The target was a GCN5 N-acetyltransferase from Sporolactobacillus: MAVIRKITAADAVAFLQLKRALDHETYLMLFQQDELLTTAAQMNERLKKIEKLAHTALFAAERDGQMIGFTAAIGNEQKRISHRARIVTGVLKAWRRLGYGRLLLEKAENWAKENGIFRLELAVTANNRPGMLFYGTTGFQVEGTRKAAVVQDGEHVDEFYMAKLL

The starting binder was a nanobody: QVQLVESGGGLVQAGGSLRLSCAASGYTFNIRAMGWFRQAPGKEREGVAAMYLKTGRPLYADSVKGRFTISRDKGKNTVYLQMDSLKPEDTATYYCAALVRRKYRLAEFQWGQGTQVTVSS

Predicted starting complex, target first:
């Protein structure tokens, strides 16, 4: 049975394993901090800090007790921009196109509304066609292009800025 | 299912060099990355250096950048850690680690037995 739930510090090992698996599966997650050298203790401490933030939340998708995807909604302390949060979503390749990304995003959107956040925003690389389709079909719209924004396998790649108003 | 054997540890004077090696054997085609962690007495294990085997892209802890170099033998599932300008603070047991993808499970590290590196002042 699939479950969408908040990530807590108790999830440090599972979340670390998930992030490493996502980094290995696709270079399209390049905006993520590389966790290859991160220890479980370091992740536990990071998650404890995140648990104390009113403007940030992490959600996991679980299938049969295994964490298979996550989304992060990363808000802001500054009052002038407290209405917006950056979204990061990743689902393991074996579990993609089964609706988990949409379920994760729905959970993050509901949390965002409850916390005074109505603008969700993200950047997606121009060569991330699955990401663009996923965000487009869930109501995100392109607001701009950031030319040569990242290096990916030695190549300069453009990014699209996308946003959704809740 | 994967066996990791470290070698090359020992005693060296500060400022000296050592080269560690780690050979992977067994069911190795699922290895996604290899690298090194270390643990000094009374301290938590920490990452030192690692490499994604598909791309060859290295990663280093800040404490060893510019002094340590990770490399590999293509086709042999062996990684090396060249440790230059060694300091007493580098004294630790060094563990080889391989990130292995398992059927129906997330990738997890497999660990070697460890090799001792001691740097005397």
């Amino acid at each position: 049975m699939a479950v969408i739930r908040k990530i807590t510090a108790a999830d440090a090992v599972a979340f670390l394993q998930l992030k490493r698996a996502l980094d290995h599966e696709t270079y399209l997650m390049l905006f993520q901090q590389d966790e290859l050298l991160t220890t479980a203790a370091q992740m536990n401490e990071r998650l404890k800090k995140i648990e104390k933030l009113a403007h940030t939340a992490l959600f996991a998708a679980e299938r049969d007790g295994q964490m298979i995807g996550f989304t992060a909604a990363i808000g802001n302390e500054q009052k002038r921009i407290s209405h917006r949060a950056r979204i990061v979503t990743g689902v393991l390749k074996a579990w993609r196109r089964l609706g988990y990304g949409r379920l994760l995003l729905e959970k993050a959107e509901n949390w965002a509304k409850e916390n005074g956040i109505f603008r969700l925003e993200l950047a997606v690389t121009a060569n991330n066609r699955p990401g663009m389709l996923f965000y487009g079909t869930t109501g995100f719209q392109v607001e701009g292009t950031r030319k040569a924004a990242v290096v990916q396998d030695g190549e300069h790649v453009d990014e699209f800025y996308m946003a959704k108003l809740l | 299912q994967v066996q990791l054997v470290e070698s090359g540890g020992g005693l060296v004077q500060a400022g000296g060099s050592l080269r560690l090696s780690c050979a992977a054997s067994g069911y190795t085609f699922n290895i996604r990355a290899m690298g090194w962690f270390r643990q000094a007495p009374g301290k938590e294990r920490e990452g030192v250096a690692a490499m994604y085997l598909k791309t060859g892209r290295p990663l280093y802890a800040d404490s060893v950048k510019g002094r340590f170099t990770i490399s590999r033998d293509k086709g042999k599932n062996t990684v090396y850690l060249q440790m230059d300008s060694l300091k007493p603070e580098d004294t630790a047991t060094y563990y080889c680690a391989a990130l292995v993808r398992r059927k129906y499970r997330l990738a997890e590290f497999q660990w070697g037995q460890g090799t001792q590196v001691t740097v005397s002042s």

Numbering runs sequentially along each chain, following no antibody scheme. The nanobody's CDR2, helped by Ala33 and framework Phe37, held a target loop running from Asp34 to Thr39. Its CDR3 lay against the target's helical Gln17, Leu18 and Arg20 and reached Leu92. All structures and effects on binding here were computed, with each call resting on how a prediction rated the interface.

## Round 1: Arg32 and Leu99

Lysine went in place of Arg32 in CDR1, which touched target His24, and proline in place of Leu99 in CDR3, which touched target Arg20. The variant was predicted to bind far more weakly. It had no reliable pose; proline may have distorted the base of CDR3, but neither mutation was tested alone.

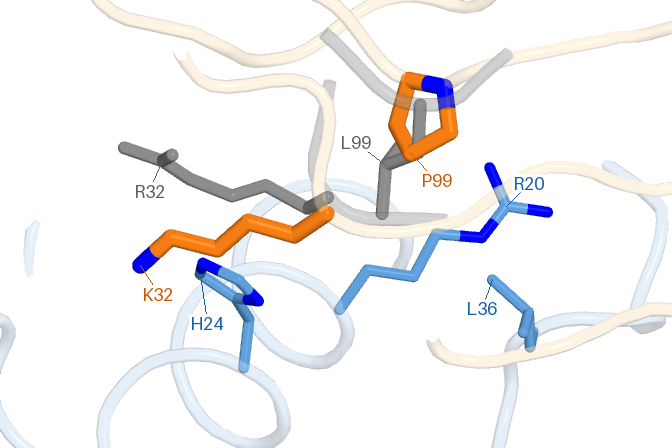
Lys32 and Pro99 (orange) overlaid on the parent's side chains (gray), with target Arg20, His24 and Leu36 (blue). These views use one predicted model apiece and draw its polar contacts as dashes; only those that persist from model to model count as bonds in the text.

## Round 2: Arg105

CDR3 received leucine in place of Arg105, which grazed Gln66 on a target strand. Predicted binding was far weaker. No dependable pose emerged, and so faint a contact does not explain the loss.

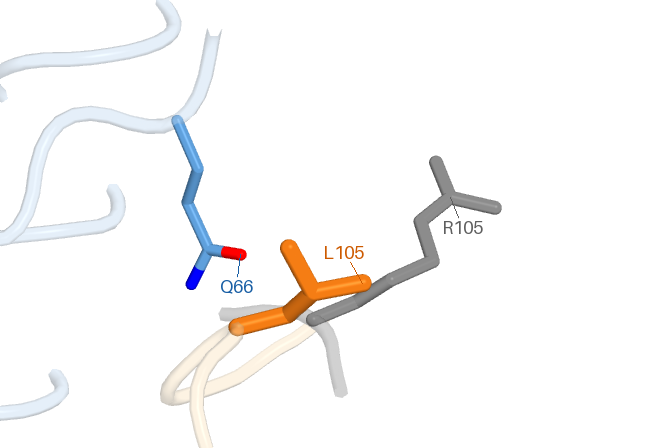
Leu105 on the parent's pose, near target Gln66.

## Round 3: Tyr52 and Arg57

In CDR2, histidine went in place of Tyr52 and leucine in place of Arg57. The tyrosine had hydrogen-bonded to target Asp34 and rested against it and Leu36, while the arginine formed a salt bridge with Asp34. This pair was predicted to bind far more weakly. Its placement was uncertain, perhaps because the aspartate lost both polar partners.

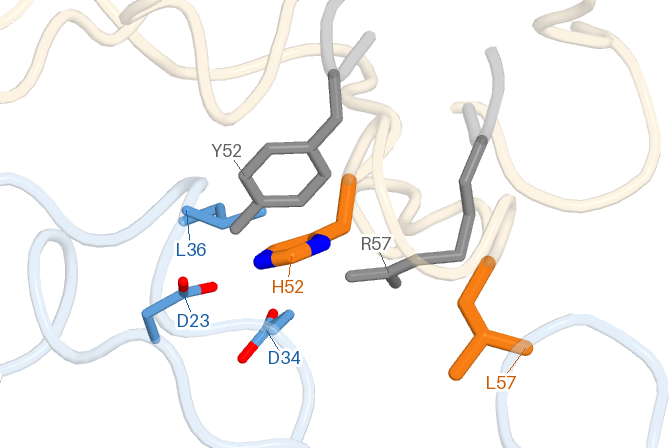
His52 and Leu57, with target Asp23, Asp34 and Leu36.

## Round 4: Tyr52

Next came isoleucine in place of Tyr52, the ring against target Asp34 and Leu36. The nanobody was predicted to bind more weakly. Its contacts were unresolved, but a side chain unable to hydrogen-bond probably suited the aspartate poorly.

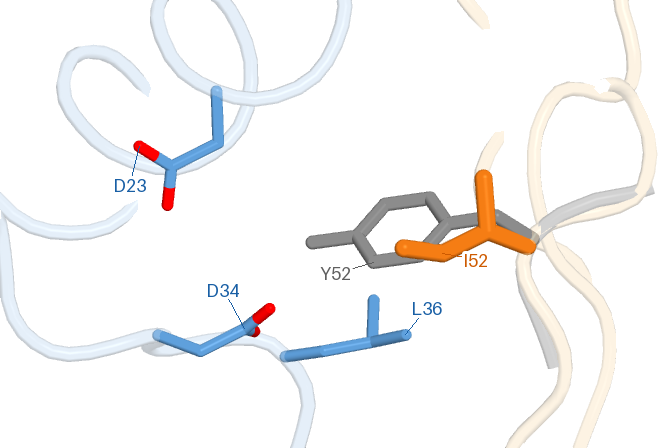
Ile52 on the parent's pose, near target Asp34 and Leu36.

## Round 5: Tyr52 and Phe109

Tryptophan in place of Tyr52, beside target Asp34 and Leu36, accompanied asparagine in place of CDR3's Phe109, which leaned on target Arg20. Modelled binding weakened, and no trustworthy pose remained. Extra bulk at 52 or lost hydrophobic surface at 109 could have been responsible.

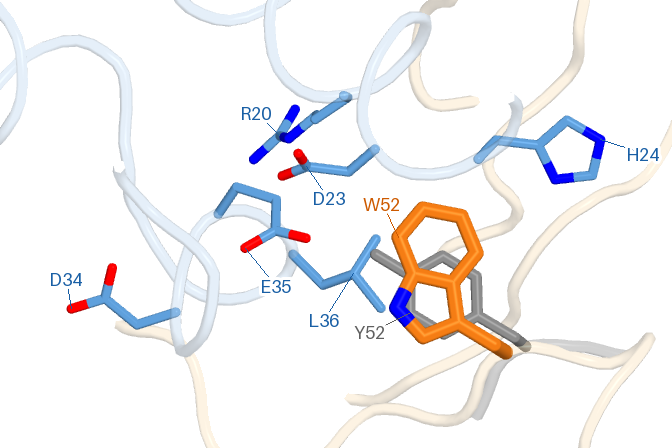
Trp52, with target Arg20, Asp34 and Leu36.

## Round 6: Arg57

Lysine stood in place of Arg57, the salt-bridge partner of target Asp34. The variant was predicted to bind more weakly. Lysine made no lasting contact, Tyr52 stopped packing against Asp34, and binder Leu106 left target Leu92. Positive charge alone apparently could not replace arginine's longer reach and forked tip.

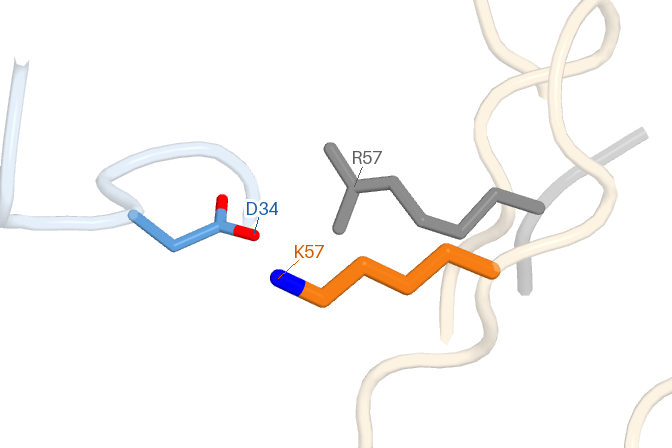
Lys57, with target Asp34.

## Round 7: Ala50, Tyr52 and Leu99

Tryptophans went in place of Ala50 and Tyr52, and methionine in place of Leu99. Ala50 had nestled against target Leu36 and Leu37, Tyr52 against Asp34 and Leu36, and Leu99 against Arg20. Computed binding was far weaker, with no settled pose. Two indoles may have crowded the target loop, though the methionine cannot be ruled out.

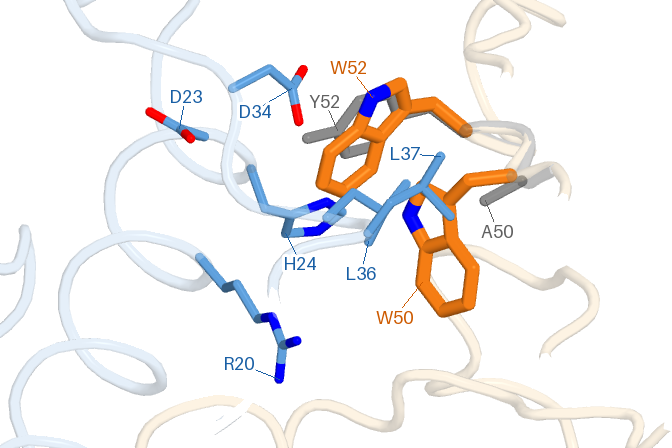
Trp50 and Trp52 on the parent's pose, near target Asp34, Leu36 and Leu37.

## Round 8: Leu106

CDR3 took phenylalanine in place of Leu106, which contacted target Gln17, Leu18 and Leu92. Predicted binding was essentially unchanged, and the parent stayed. The ring kept Gln17 and traded the leucines for target Gln66, apparently an even exchange.

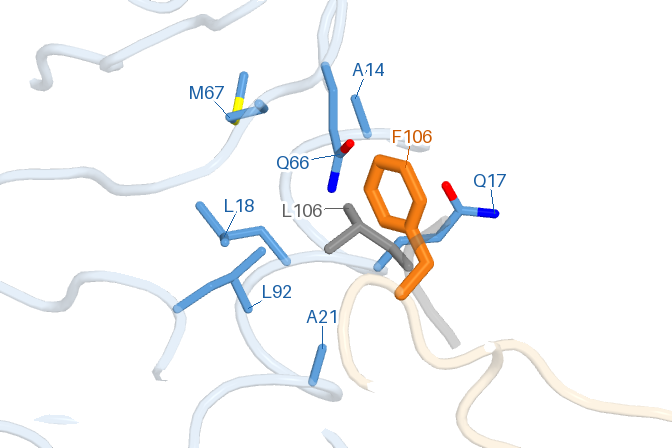
Phe106, with target Gln17, Leu18, Gln66 and Leu92.

## Round 9: Tyr52

Asparagine was tried in place of Tyr52, the neighbour of target Asp34 and Leu36. This nanobody was predicted to bind far more weakly. It could not be placed reliably; a short amide probably supplied neither the ring's packing nor the hydroxyl's reach.

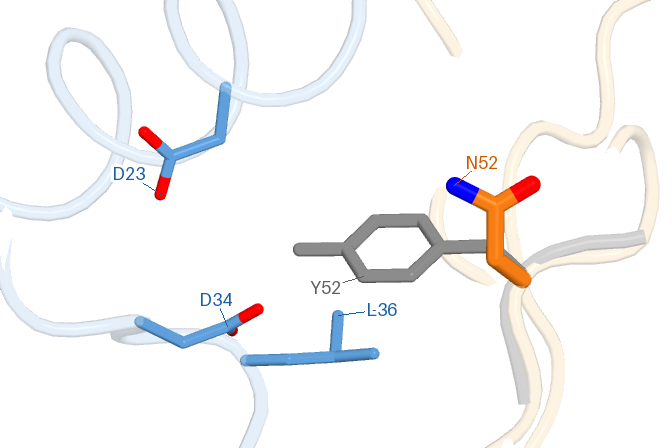
Asn52 on the parent's pose, near target Asp34 and Leu36.

## Round 10: Phe109

With tryptophan in place of Phe109, which lay against target Arg20, the variant was predicted to bind more weakly. Its pose was uncertain, and the larger ring may have lacked room.

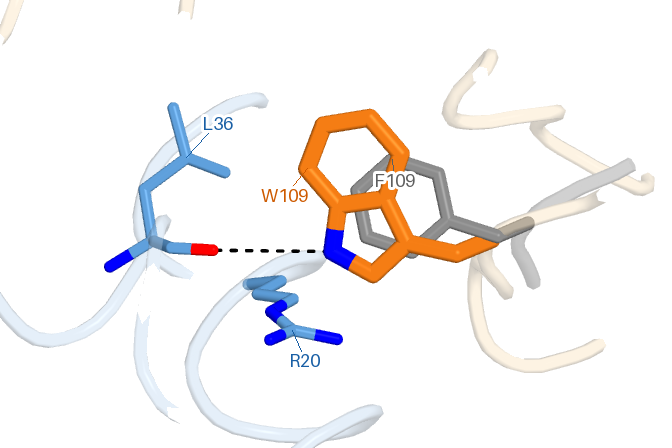
Trp109, with target Arg20 and Leu36.

## Round 11: Leu59, Leu99 and Phe109

This round put threonine in place of Leu59, isoleucine in place of Leu99 and tyrosine in place of Phe109. Leu59, in CDR2, had touched target Asp34 and Leu36, and the others Arg20. Predicted binding weakened, leaving no convincing pose. Added polarity or altered branching may have disturbed the packing, but the effects could not be separated.

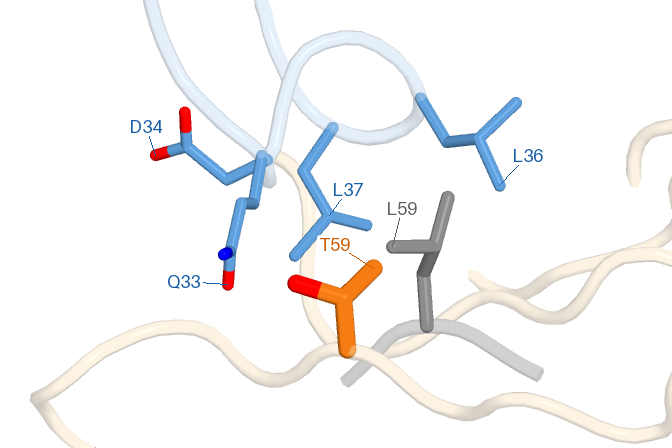
Thr59, with target Asp34, Leu36 and Leu37.

## Round 12: Arg32 and Phe109

Serine went in place of Arg32, against target His24, and methionine in place of Phe109, against target Arg20. The pair was predicted to bind more tightly and became the parent. Ser32 still met His24, while Met109 only brushed target Arg20 and Leu36. Binder Arg57 lost its salt bridge and Leu106 its contact with target Leu92, so the contacts do not explain the gain.

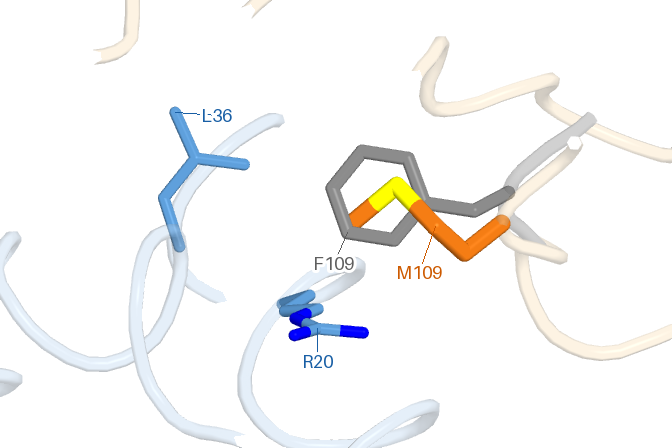
Met109, with target Arg20 and Leu36.

## Round 13: Arg101

CDR3 received glutamate in place of Arg101, which rested on target His24 and formed a salt bridge with Glu25. Predicted to bind more tightly, this variant became the parent. Glu101 merely skimmed His24, but binder Leu106 regained target Leu92. Releasing the salt bridge may have let CDR3 settle differently.

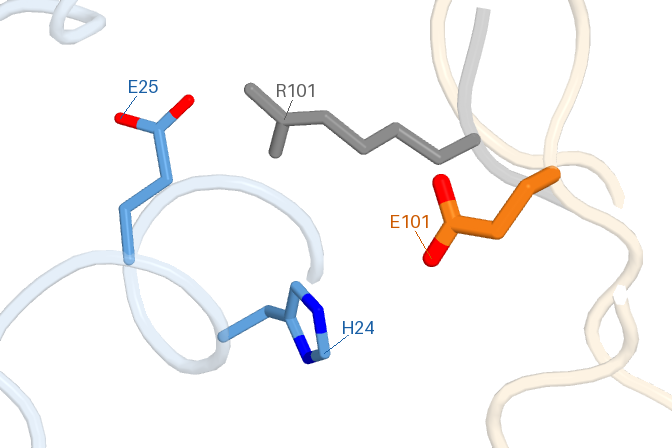
Glu101, with target His24 and Glu25.

## Round 14: Ser32, Ala50 and Leu106

Glutamate went in place of Ser32, and isoleucines in place of Ala50 and Leu106. In this parent, Ser32 grazed target His24, Ala50 touched Leu36, and Leu106 met Gln17, Leu18 and Leu92. The combination was predicted to bind far more weakly and was dropped. No reliable pose emerged; crowding at 50 would fit round 7 too, though neither round isolated it.

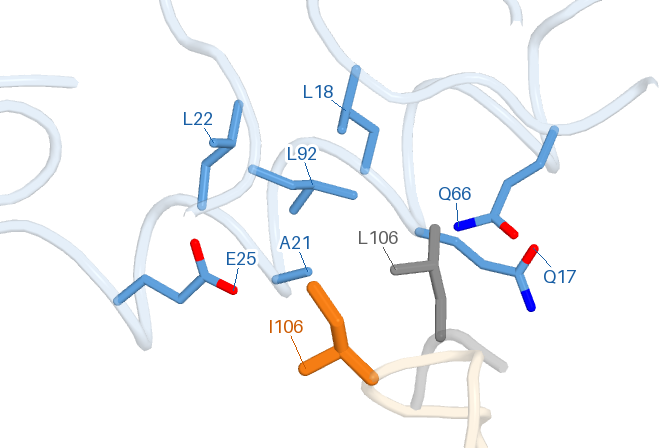
Ile106 on the parent's pose, near target Gln17, Leu18 and Leu92.

## Round 15: Glu101, Leu106 and Ala107

Arginine returned in place of Glu101, with proline in place of Leu106 and serine in place of Ala107. Glu101 had brushed target His24 and Ala107 target Gln17, while Leu106 sat against Gln17, Leu18 and Leu92. The variant was predicted to bind more tightly, and all three mutations were kept.

Pro106 retained the leucine's partners, Ser107 met target Ala21, and Arg101 made no persistent contact. Elsewhere, binder Leu99 reached target Leu36, and binder Tyr104 gained packing against target Ala94 and a backbone hydrogen bond to Trp95. Proline may have stiffened CDR3 in a useful shape, though no single mutation can take the credit.

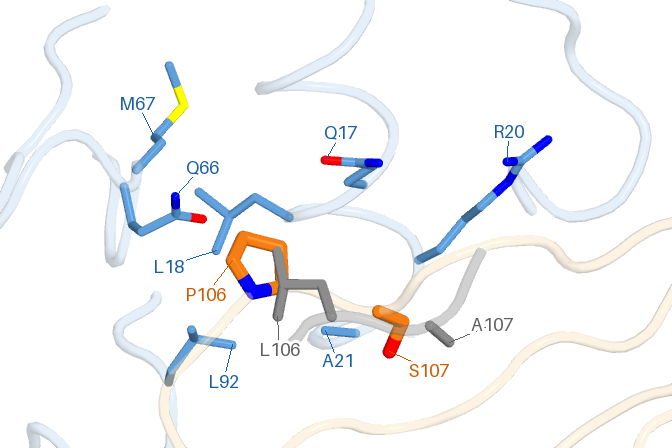
Pro106 and Ser107, with target Gln17, Leu18, Ala21 and Leu92.

## The resulting design

The best design came from round 15: QVQLVESGGGLVQAGGSLRLSCAASGYTFNISAMGWFRQAPGKEREGVAAMYLKTGRPLYADSVKGRFTISRDKGKNTVYLQMDSLKPEDTATYYCAALVRRKYRPSEMQWGQGTQVTVSS

It differed from the start by Ser32, Pro106, Ser107 and Met109 and was predicted to bind far more tightly. Its interface was modelled with confidence and again included the salt bridge from Arg57 to target Asp34.

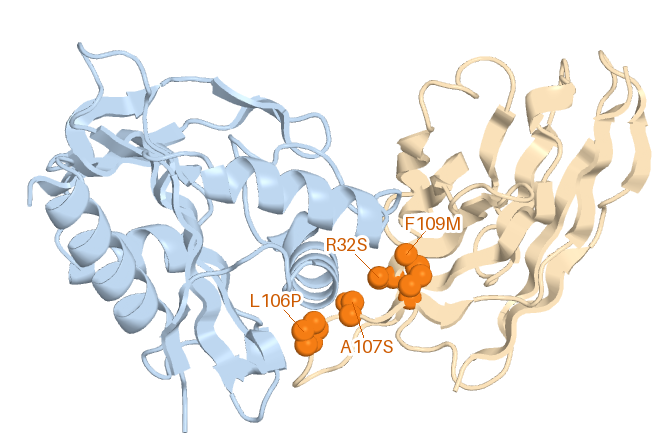
The final complex, with the target pale blue, the binder pale orange and the side chains changed from the start as orange spheres.

## What the predictions favored

At the target's Asp34 to Thr39 loop, the predictions favored tyrosine at binder position 52 for packing and hydrogen bonding, and arginine over lysine at 57. Nonpolar Ala33, Phe37, Ala50 and Leu59 completed that side of the binder. Every variant that replaced Tyr52 or enlarged Ala50 fared worse, although Ala50 was never changed alone.

Against target Arg20, they favored leucine at 99 and methionine at 109, the latter tested together with Ser32. Position 106 suited a nonpolar residue facing target Gln17, Leu18 and Leu92, with proline beside Ser107 in the best combination, where Tyr104 extended the interface to target Ala94 and Trp95. They argued against leucine in place of Arg105 and against tryptophan at 109.